# Varying a minibinder against a DUF4406 domain-containing protein

Target, a bacterial DUF4406 domain-containing protein: MTTERTIYISLPISGRDPEEARQEADSVKHALSRQGYRPVSPFDICHGKHPQYADYICNDLRALADCDAIFMCQGWNASRGCRIEHKFAEEFGKRIIYQQAEE

Starting binder: NYPSGLSLLEEIPQIPKALPMIAPYLLKESTRRARESGENVEEAVGKVTKKLIRFTRSVMEDDERDLEAALQ

Predicted starting complex, target first:
């Protein structure tokens, strides 16, 4: 029985230390893999040479469109990129899963 | 990276560029999927088009609000 479910990781990146953002994305990716998902991190997406902000948005949304679900990381509602991805998921019927606060 | 106010000024102008770039991909995939599944292609493409229009409007309205707030 194949039940692979692809899930896009919506993580705030803009305005952050890129290394910290990548490490957080890798941690989320690992946790989702252990839950049986096939995760797609924004850091895994190819944007070509000299990408502009529009290229990031477009390519990230194309990757999300091909996923079954989206995982909203903490802080997503203050991130424009994440809010755009959330609106896409709502309109296109993606399953939306929210990261829980750590205890 | 820049403070949030400068980020808005740099990011918002790029949104009108990004959103139209996605439409060809979504419509092509909708057409392909409808043909492969035997669904009505015109109907499937129409549904995706409506969703894309609503999505685009929602993003632009949100950006307009953010820009207005940042400039006051």
């Amino acid at each position: 029985m194949t039940t692979e479910r692809t899930i896009y990781i919506s993580l705030p990146i803009s305005g952050r230390d890129p290394e910290e953002a990548r490490q957080e994305a890798d941690s989320v990716k690992h946790a989702l893999s252990r839950q049986g998902y096939r995760p797609v991190s924004p850091f895994d997406i190819c944007h070509g040479k000299h990408p502009q902000y529009a290229d990031y948005i477009c390519n990230d949304l194309r990757a999300l469109a091909d996923c079954d679900a989206i995982f909203m990381c903490q802080g997503w509602n203050a991130s424009r990129g994440c809010r755009i991805e959330h609106k896409f998921a709502e309109e296109f019927g993606k399953r939306i899963i929210y990261q829980q606060a750590e205890e | 990276n820049y403070p949030s106010g400068l980020s808005l000024l740099e990011e918002i102008p790029q949104i009108p560029k990004a959103l139209p770039m996605i439409a060809p991909y979504l419509l092509k995939e909708s057409t392909r999927r409808a043909r492969e599944s035997g669904e009505n292609v015109e109907e499937a493409v129409g549904k995706v088009t409506k969703k894309l229009i609503r999505f685009t409007r929602s993003v632009m309205e949100d950006d307009e609000r953010d820009l207005e707030a940042a400039l006051q």

All structures and binding outcomes here were computed, and none was tested experimentally.

## I22->F and Y25->W

In the prediction, I22->F with Y25->W appeared to compromise binding severely. Both sat in the binder's first helix, where I22 had rested against the target's C58 and L61, and Y25 had hydrogen-bonded to its D66. The larger rings reached the target's F88, but the pose shifted, and that hydrogen bond and the binder's E11 salt bridge to target R80 disappeared. The starting design remained the incumbent, the best so far.

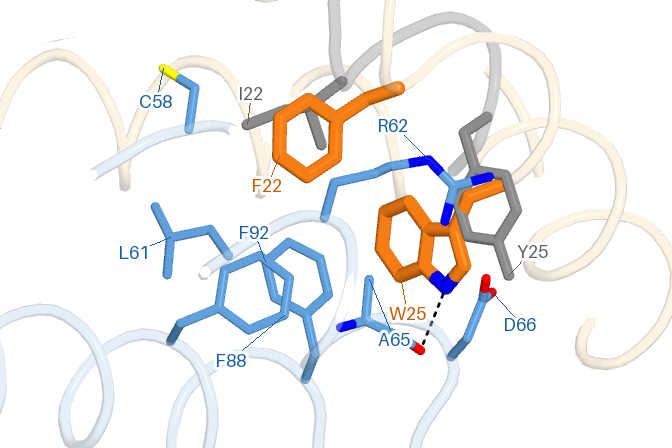
Y25->W and I22->F near target L61, R62, D66 and F88, with the old binder overlaid on the new pose (old side chains gray, new orange, target blue). Here and below, any dashes link polar atoms that lie close in one sampled model; the text goes by what most predictions agree on, which may be fewer bonds.

## N1->Q and Y25->W

The predicted effect of N1->Q with Y25->W was weaker binding. In the binder's N-terminal loop, Q1 gained a backbone hydrogen bond to target Y56. W25 lay against the target's R62, A65 and D66 but, lacking tyrosine's hydroxyl, no longer hydrogen-bonded to D66. Neither change was kept.

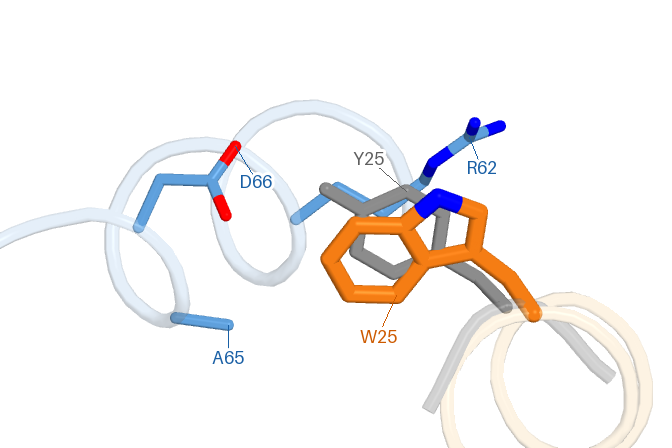
Y25->W beside target R62, A65 and D66.

## P24->R and Y25->W

With P24->R and Y25->W, binding would be expected to improve. W25 again lacked the D66 hydrogen bond, resting on the target's R62 and A65, while position 24 had no steady target contact before or after. Removing a proline may have steadied the first helix, though the contacts did not explain the gain. This variant became the incumbent.

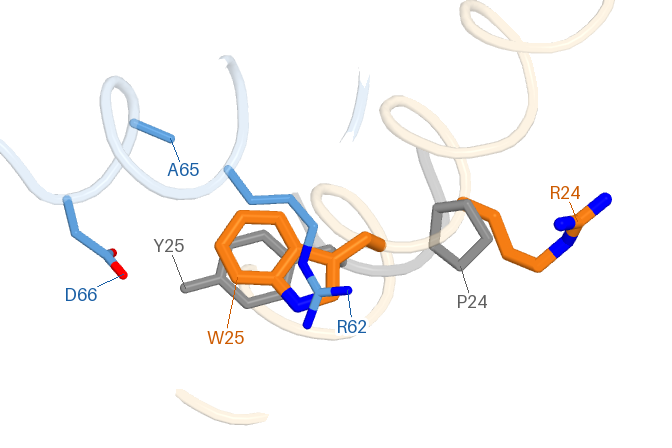
Y25->W and P24->R, with target R62, A65 and D66.

## I22->Q, K51->Y, D62->N and D66->Y

Introduced together, I22->Q, K51->Y, D62->N and D66->Y gave a much lower predicted affinity and no reliable pose. In the binder's second helix, D62 had formed a salt bridge with target R83, D66 had paired with R80 and R83, and K51 had touched F92. Removing those acids while making the greasy position 22 polar plausibly cost both charge pairing and packing. The incumbent stayed.

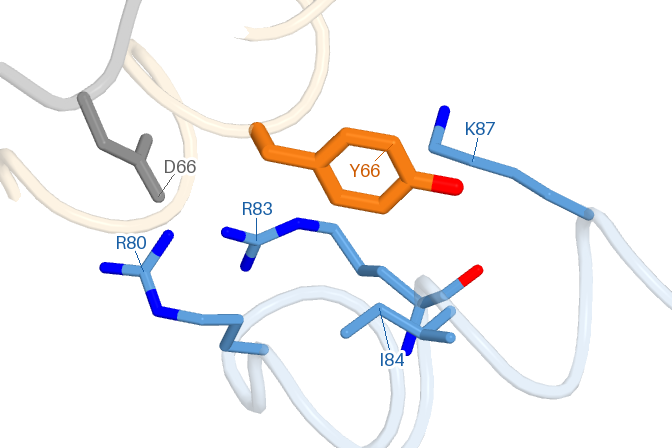
D66->Y overlaid on the earlier pose, near target R80 and R83.

## A18->L and D63->Y

For A18->L with D63->Y, predicted binding moved neither up nor down appreciably. On the first helix, L18 touched the target's A54 and I57 as alanine had. On the second, Y63 gave up the salt bridge to target R80, suggesting that this acid was dispensable. Neither change was carried forward.

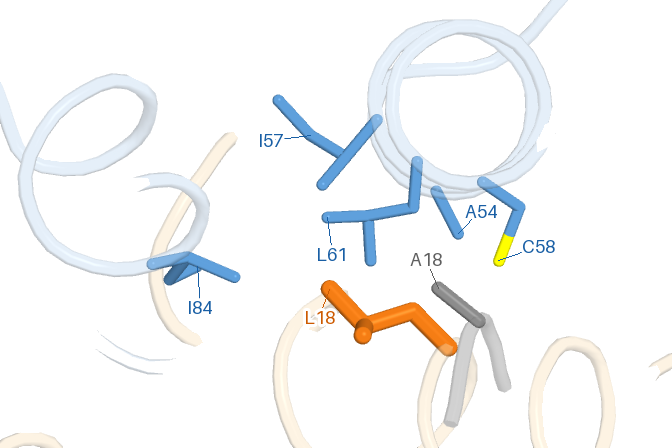
A18->L beside target A54 and I57.

## E11->R, Q14->M, I22->M and F55->Y

As modelled, E11->R, Q14->M, I22->M and F55->Y appeared to weaken binding greatly, leaving no trustworthy pose. The binder lost the acid that paired with target R80 and the amide that hydrogen-bonded to the backbone of A54. Its F55, nestled among the target's L61, I84 and F88, acquired a hydroxyl that may have been hard to bury. No single culprit could be identified, and all were discarded.

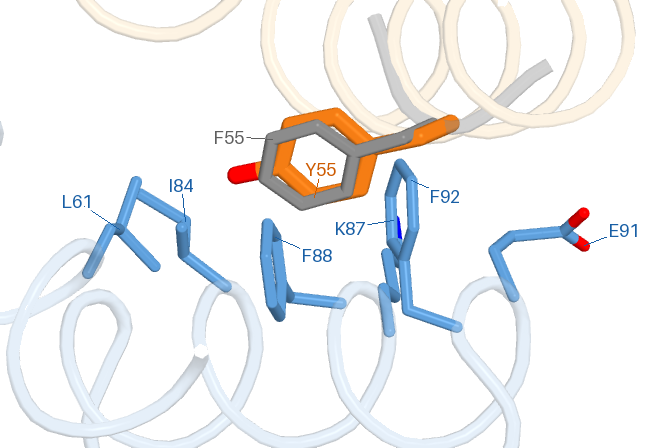
F55->Y among target L61, I84, K87 and F88.

## P3->L, L26->D, V48->I and R54->Y

The expected effect of P3->L, L26->D, V48->I and R54->Y was far weaker binding, and the complex could not be modelled reliably. The binder's P3 had touched target Y56, V48 had grazed F92, and R54 had formed a salt bridge with E91. L26 had rested on the target's F88 and F92, an aromatic surface probably ill suited to aspartate. The incumbent stood.

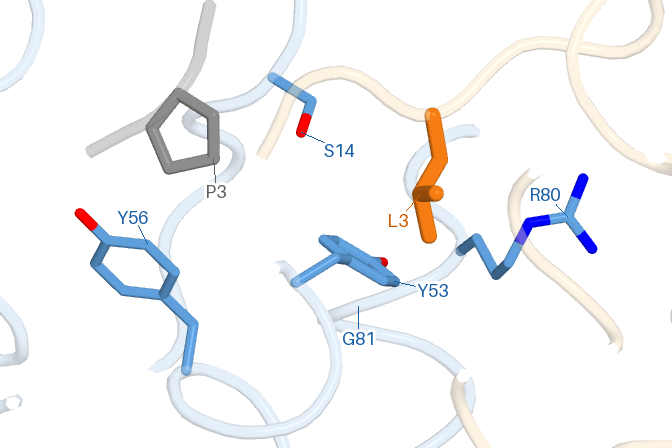
P3->L overlaid on the earlier pose, near target Y53 and Y56.

## I22->F, F55->W, D63->L and D66->E

Given I22->F, F55->W, D63->L and D66->E, binding would be expected to suffer badly. Locally, much survived: W55 kept phenylalanine's partners and hydrogen-bonded to the backbone of target I84, E66 kept the salt bridges, and L63 leaned on R80. However, F22 traded the target's R62 for F88, and the binder's A18 lost A54 and I57. Two enlarged side chains around F88 may have displaced the first helix. Nothing was kept.

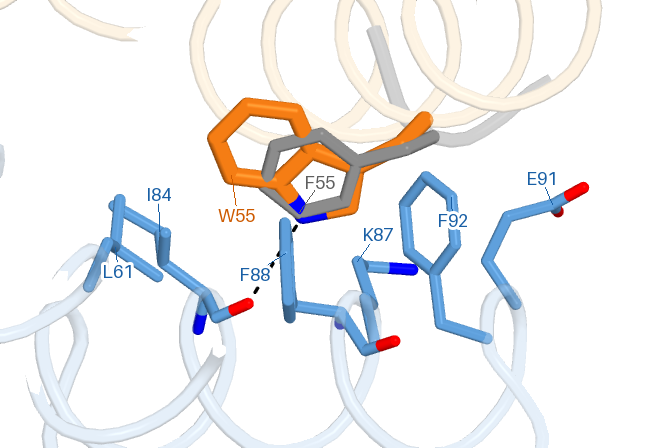
F55->W among target L61, I84, K87 and F88.

## N1->D, Y2->E, G5->E and L52->F

Introduced into the binder, N1->D, Y2->E, G5->E and L52->F lowered the computed affinity. Y2 had lain against the target's I13, P42 and Y56 and hydrogen-bonded to D60. None of the new loop acids held a steady contact, perhaps because they suited neither that nonpolar patch nor its aspartate. F52, in the second helix, touched target F92 as leucine had. The incumbent remained.

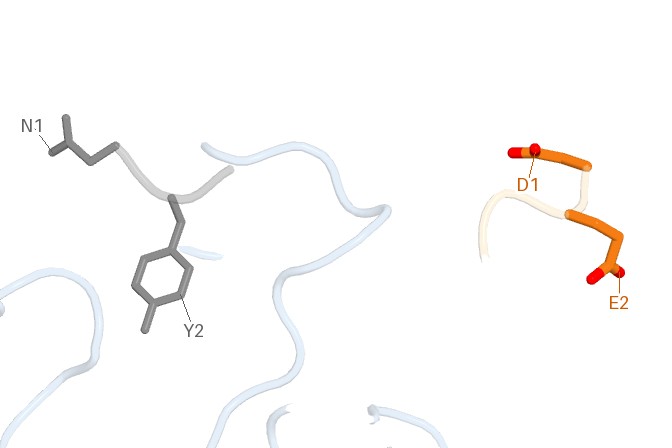
Y2->E and N1->D, with the old binder overlaid on the new pose and no target residue near enough to draw.

## K17->P, L26->I, V48->L and F55->L

For K17->P, L26->I, V48->L and F55->L, predicted binding went sharply downward, with no dependable pose. The binder's K17 and V48 had only brushed the target, but proline could have disrupted the first helix. I26 and L55 also reshaped the side chains that had met target F88. These possibilities could not be separated, and the variant was dropped.

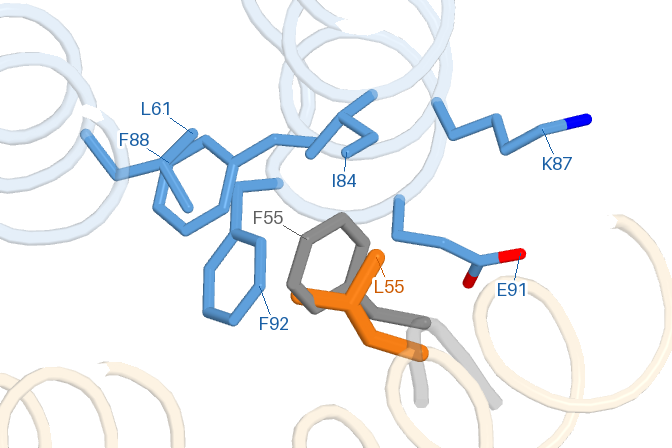
F55->L overlaid on the earlier pose, near target L61, I84 and F88.

## L8->I, P13->A, K47->R and D63->G

In the calculation, L8->I, P13->A, K47->R and D63->G appeared roughly neutral. The binder's I8 sat against target R80, which leucine had only grazed, while positions 13 and 47 made no steady contact either way. G63 lost the R80 salt bridge, again without apparent cost. The incumbent was retained.

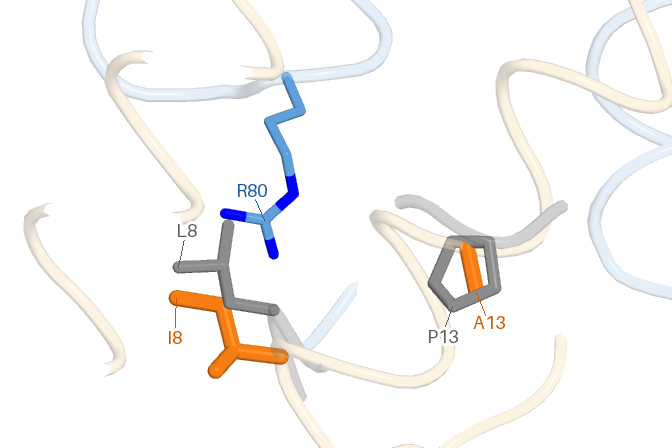
L8->I and P13->A, with target R80.

## N1->Q, P16->K, K50->R and D63->L

The predicted effect of N1->Q, P16->K, K50->R and D63->L was stronger binding. L63 replaced the salt bridge to target R80 with packing, which arginine's long aliphatic stem permits. Q1 kept its backbone bond to Y56, and positions 16 and 50 had no steady partners. The binder's P3 and Q14 gained contacts with target Y53, and K17 with A54, perhaps because the first helix seated better without its proline at 16. No change could be credited alone, and all entered the new incumbent.

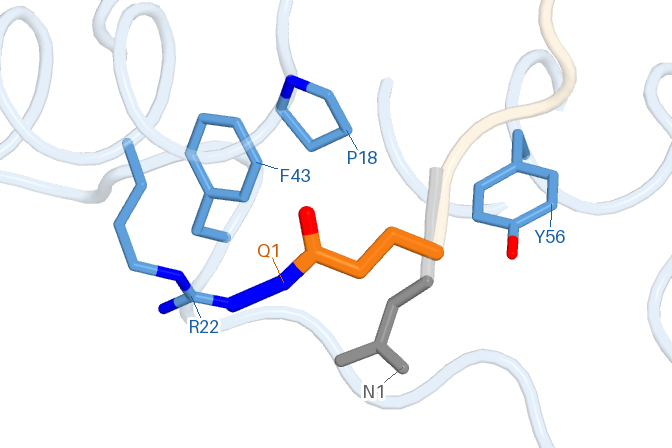
N1->Q near target F43 and Y56.

## F55->I and L63->F

With F55->I and L63->F, binding would be expected to weaken. F63 touched target R80 as leucine had. The smaller I55 retained F88 and E91 and gained F92, but lost L61, I84 and K87, and the binder's V59 also left I84. An underfilled hydrophobic site seemed the likelier cause. Neither change was adopted.

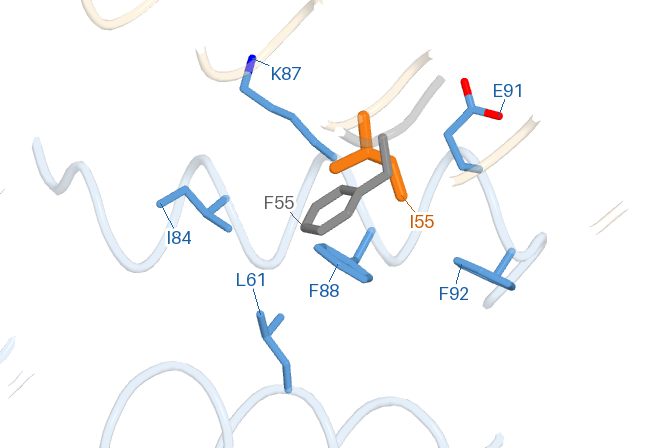
F55->I among target L61, I84, F88 and F92.

## Y2->M and E11->K

Introduced together, Y2->M and E11->K left the predicted affinity about the same. The binder's M2 held target Y56 but lost I13, P42 and D60. K11 hydrogen-bonded to target S14 while replacing the R80 salt bridge with a nearby like charge. The contacts did not explain this tolerance, and the incumbent stayed.

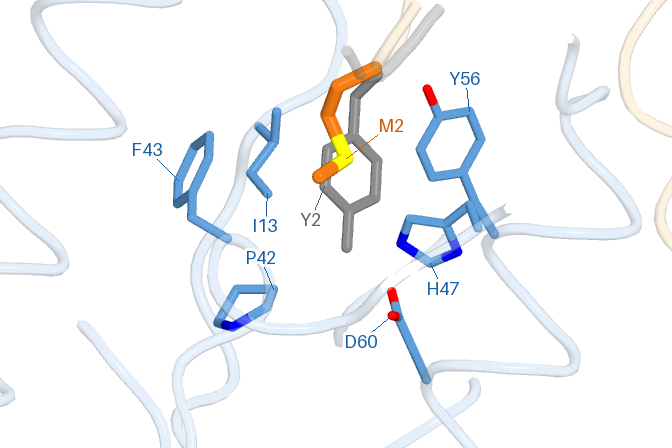
Y2->M near target I13, P42, Y56 and D60.

## S4->A and I22->F

For S4->A with I22->F, predicted binding showed no clear direction. The binder's position 4 only skimmed target G15 either way. F22 kept L61 and R62 and exchanged C58 for A65 and F88. Phenylalanine could therefore fit here, suggesting that its earlier showings depended on accompanying changes or background. Neither change was kept.

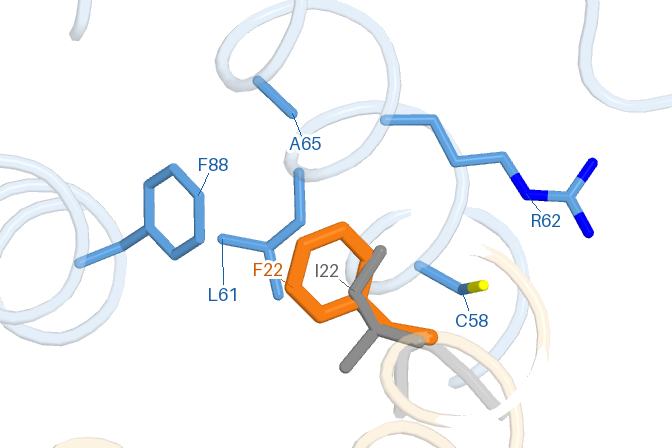
I22->F among target L61, R62, A65 and F88.

## Q1->N and S58->D

By the prediction, Q1->N with S58->D appeared to be neutral. N1 preserved the bond to target Y56, as expected of a backbone interaction. In the second helix, D58 still touched target K87 but lost serine's hydrogen bond and sat near the like-charged E91. Attraction and repulsion may have offset each other, and the incumbent stood.

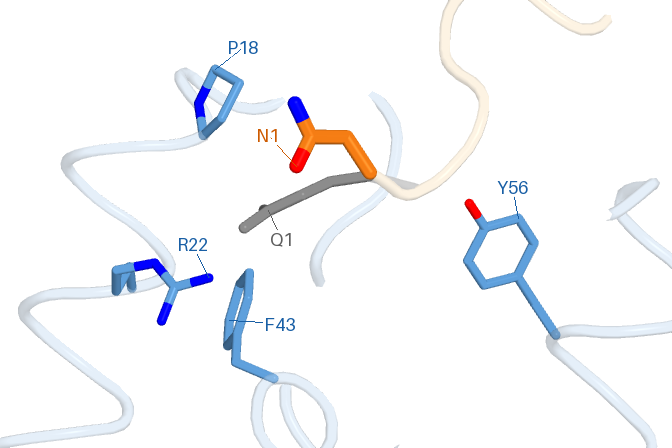
Q1->N near target F43 and Y56.

## The final design and what the target wants

The best design carried N1->Q, P16->K, P24->R, Y25->W, K50->R and D63->L. It had a confidently modelled interface and was predicted to bind far better than the start.

Final binder: QYPSGLSLLEEIPQIKKALPMIARWLLKESTRRARESGENVEEAVGKVTRKLIRFTRSVMEDLERDLEAALQ

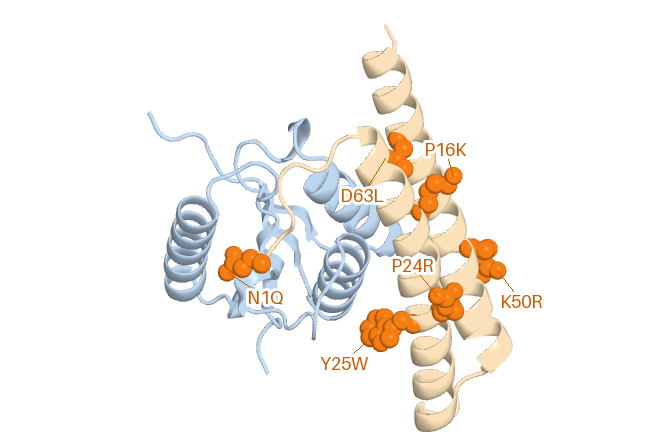
The final complex, with the target pale blue, the binder pale orange and changed side chains as orange spheres.

The predictions favored a hydrophobic center, with binder F55 among the target's L61, I84 and F88, a nonpolar residue at 22 against L61, and L26 on F88 and F92. Every variant that replaced F55 or L26 fared worse, although always alongside other changes.

Around that center, the favored designs kept acids at binder positions 62 and 66 facing the target's R83 and R80, R54 paired with E91, and Q14 bonded to the backbone of A54. Position 63 needed no charge, and leucine served there. The N-terminal loop lay on target Y56, with tyrosine or methionine at position 2.

The predictions argued against an acidic N-terminal loop, polar side chains in the hydrophobic center, and enlarging positions 22 and 55 together. Both improvements removed a proline from the first helix, so helix regularity may matter as well as direct contact.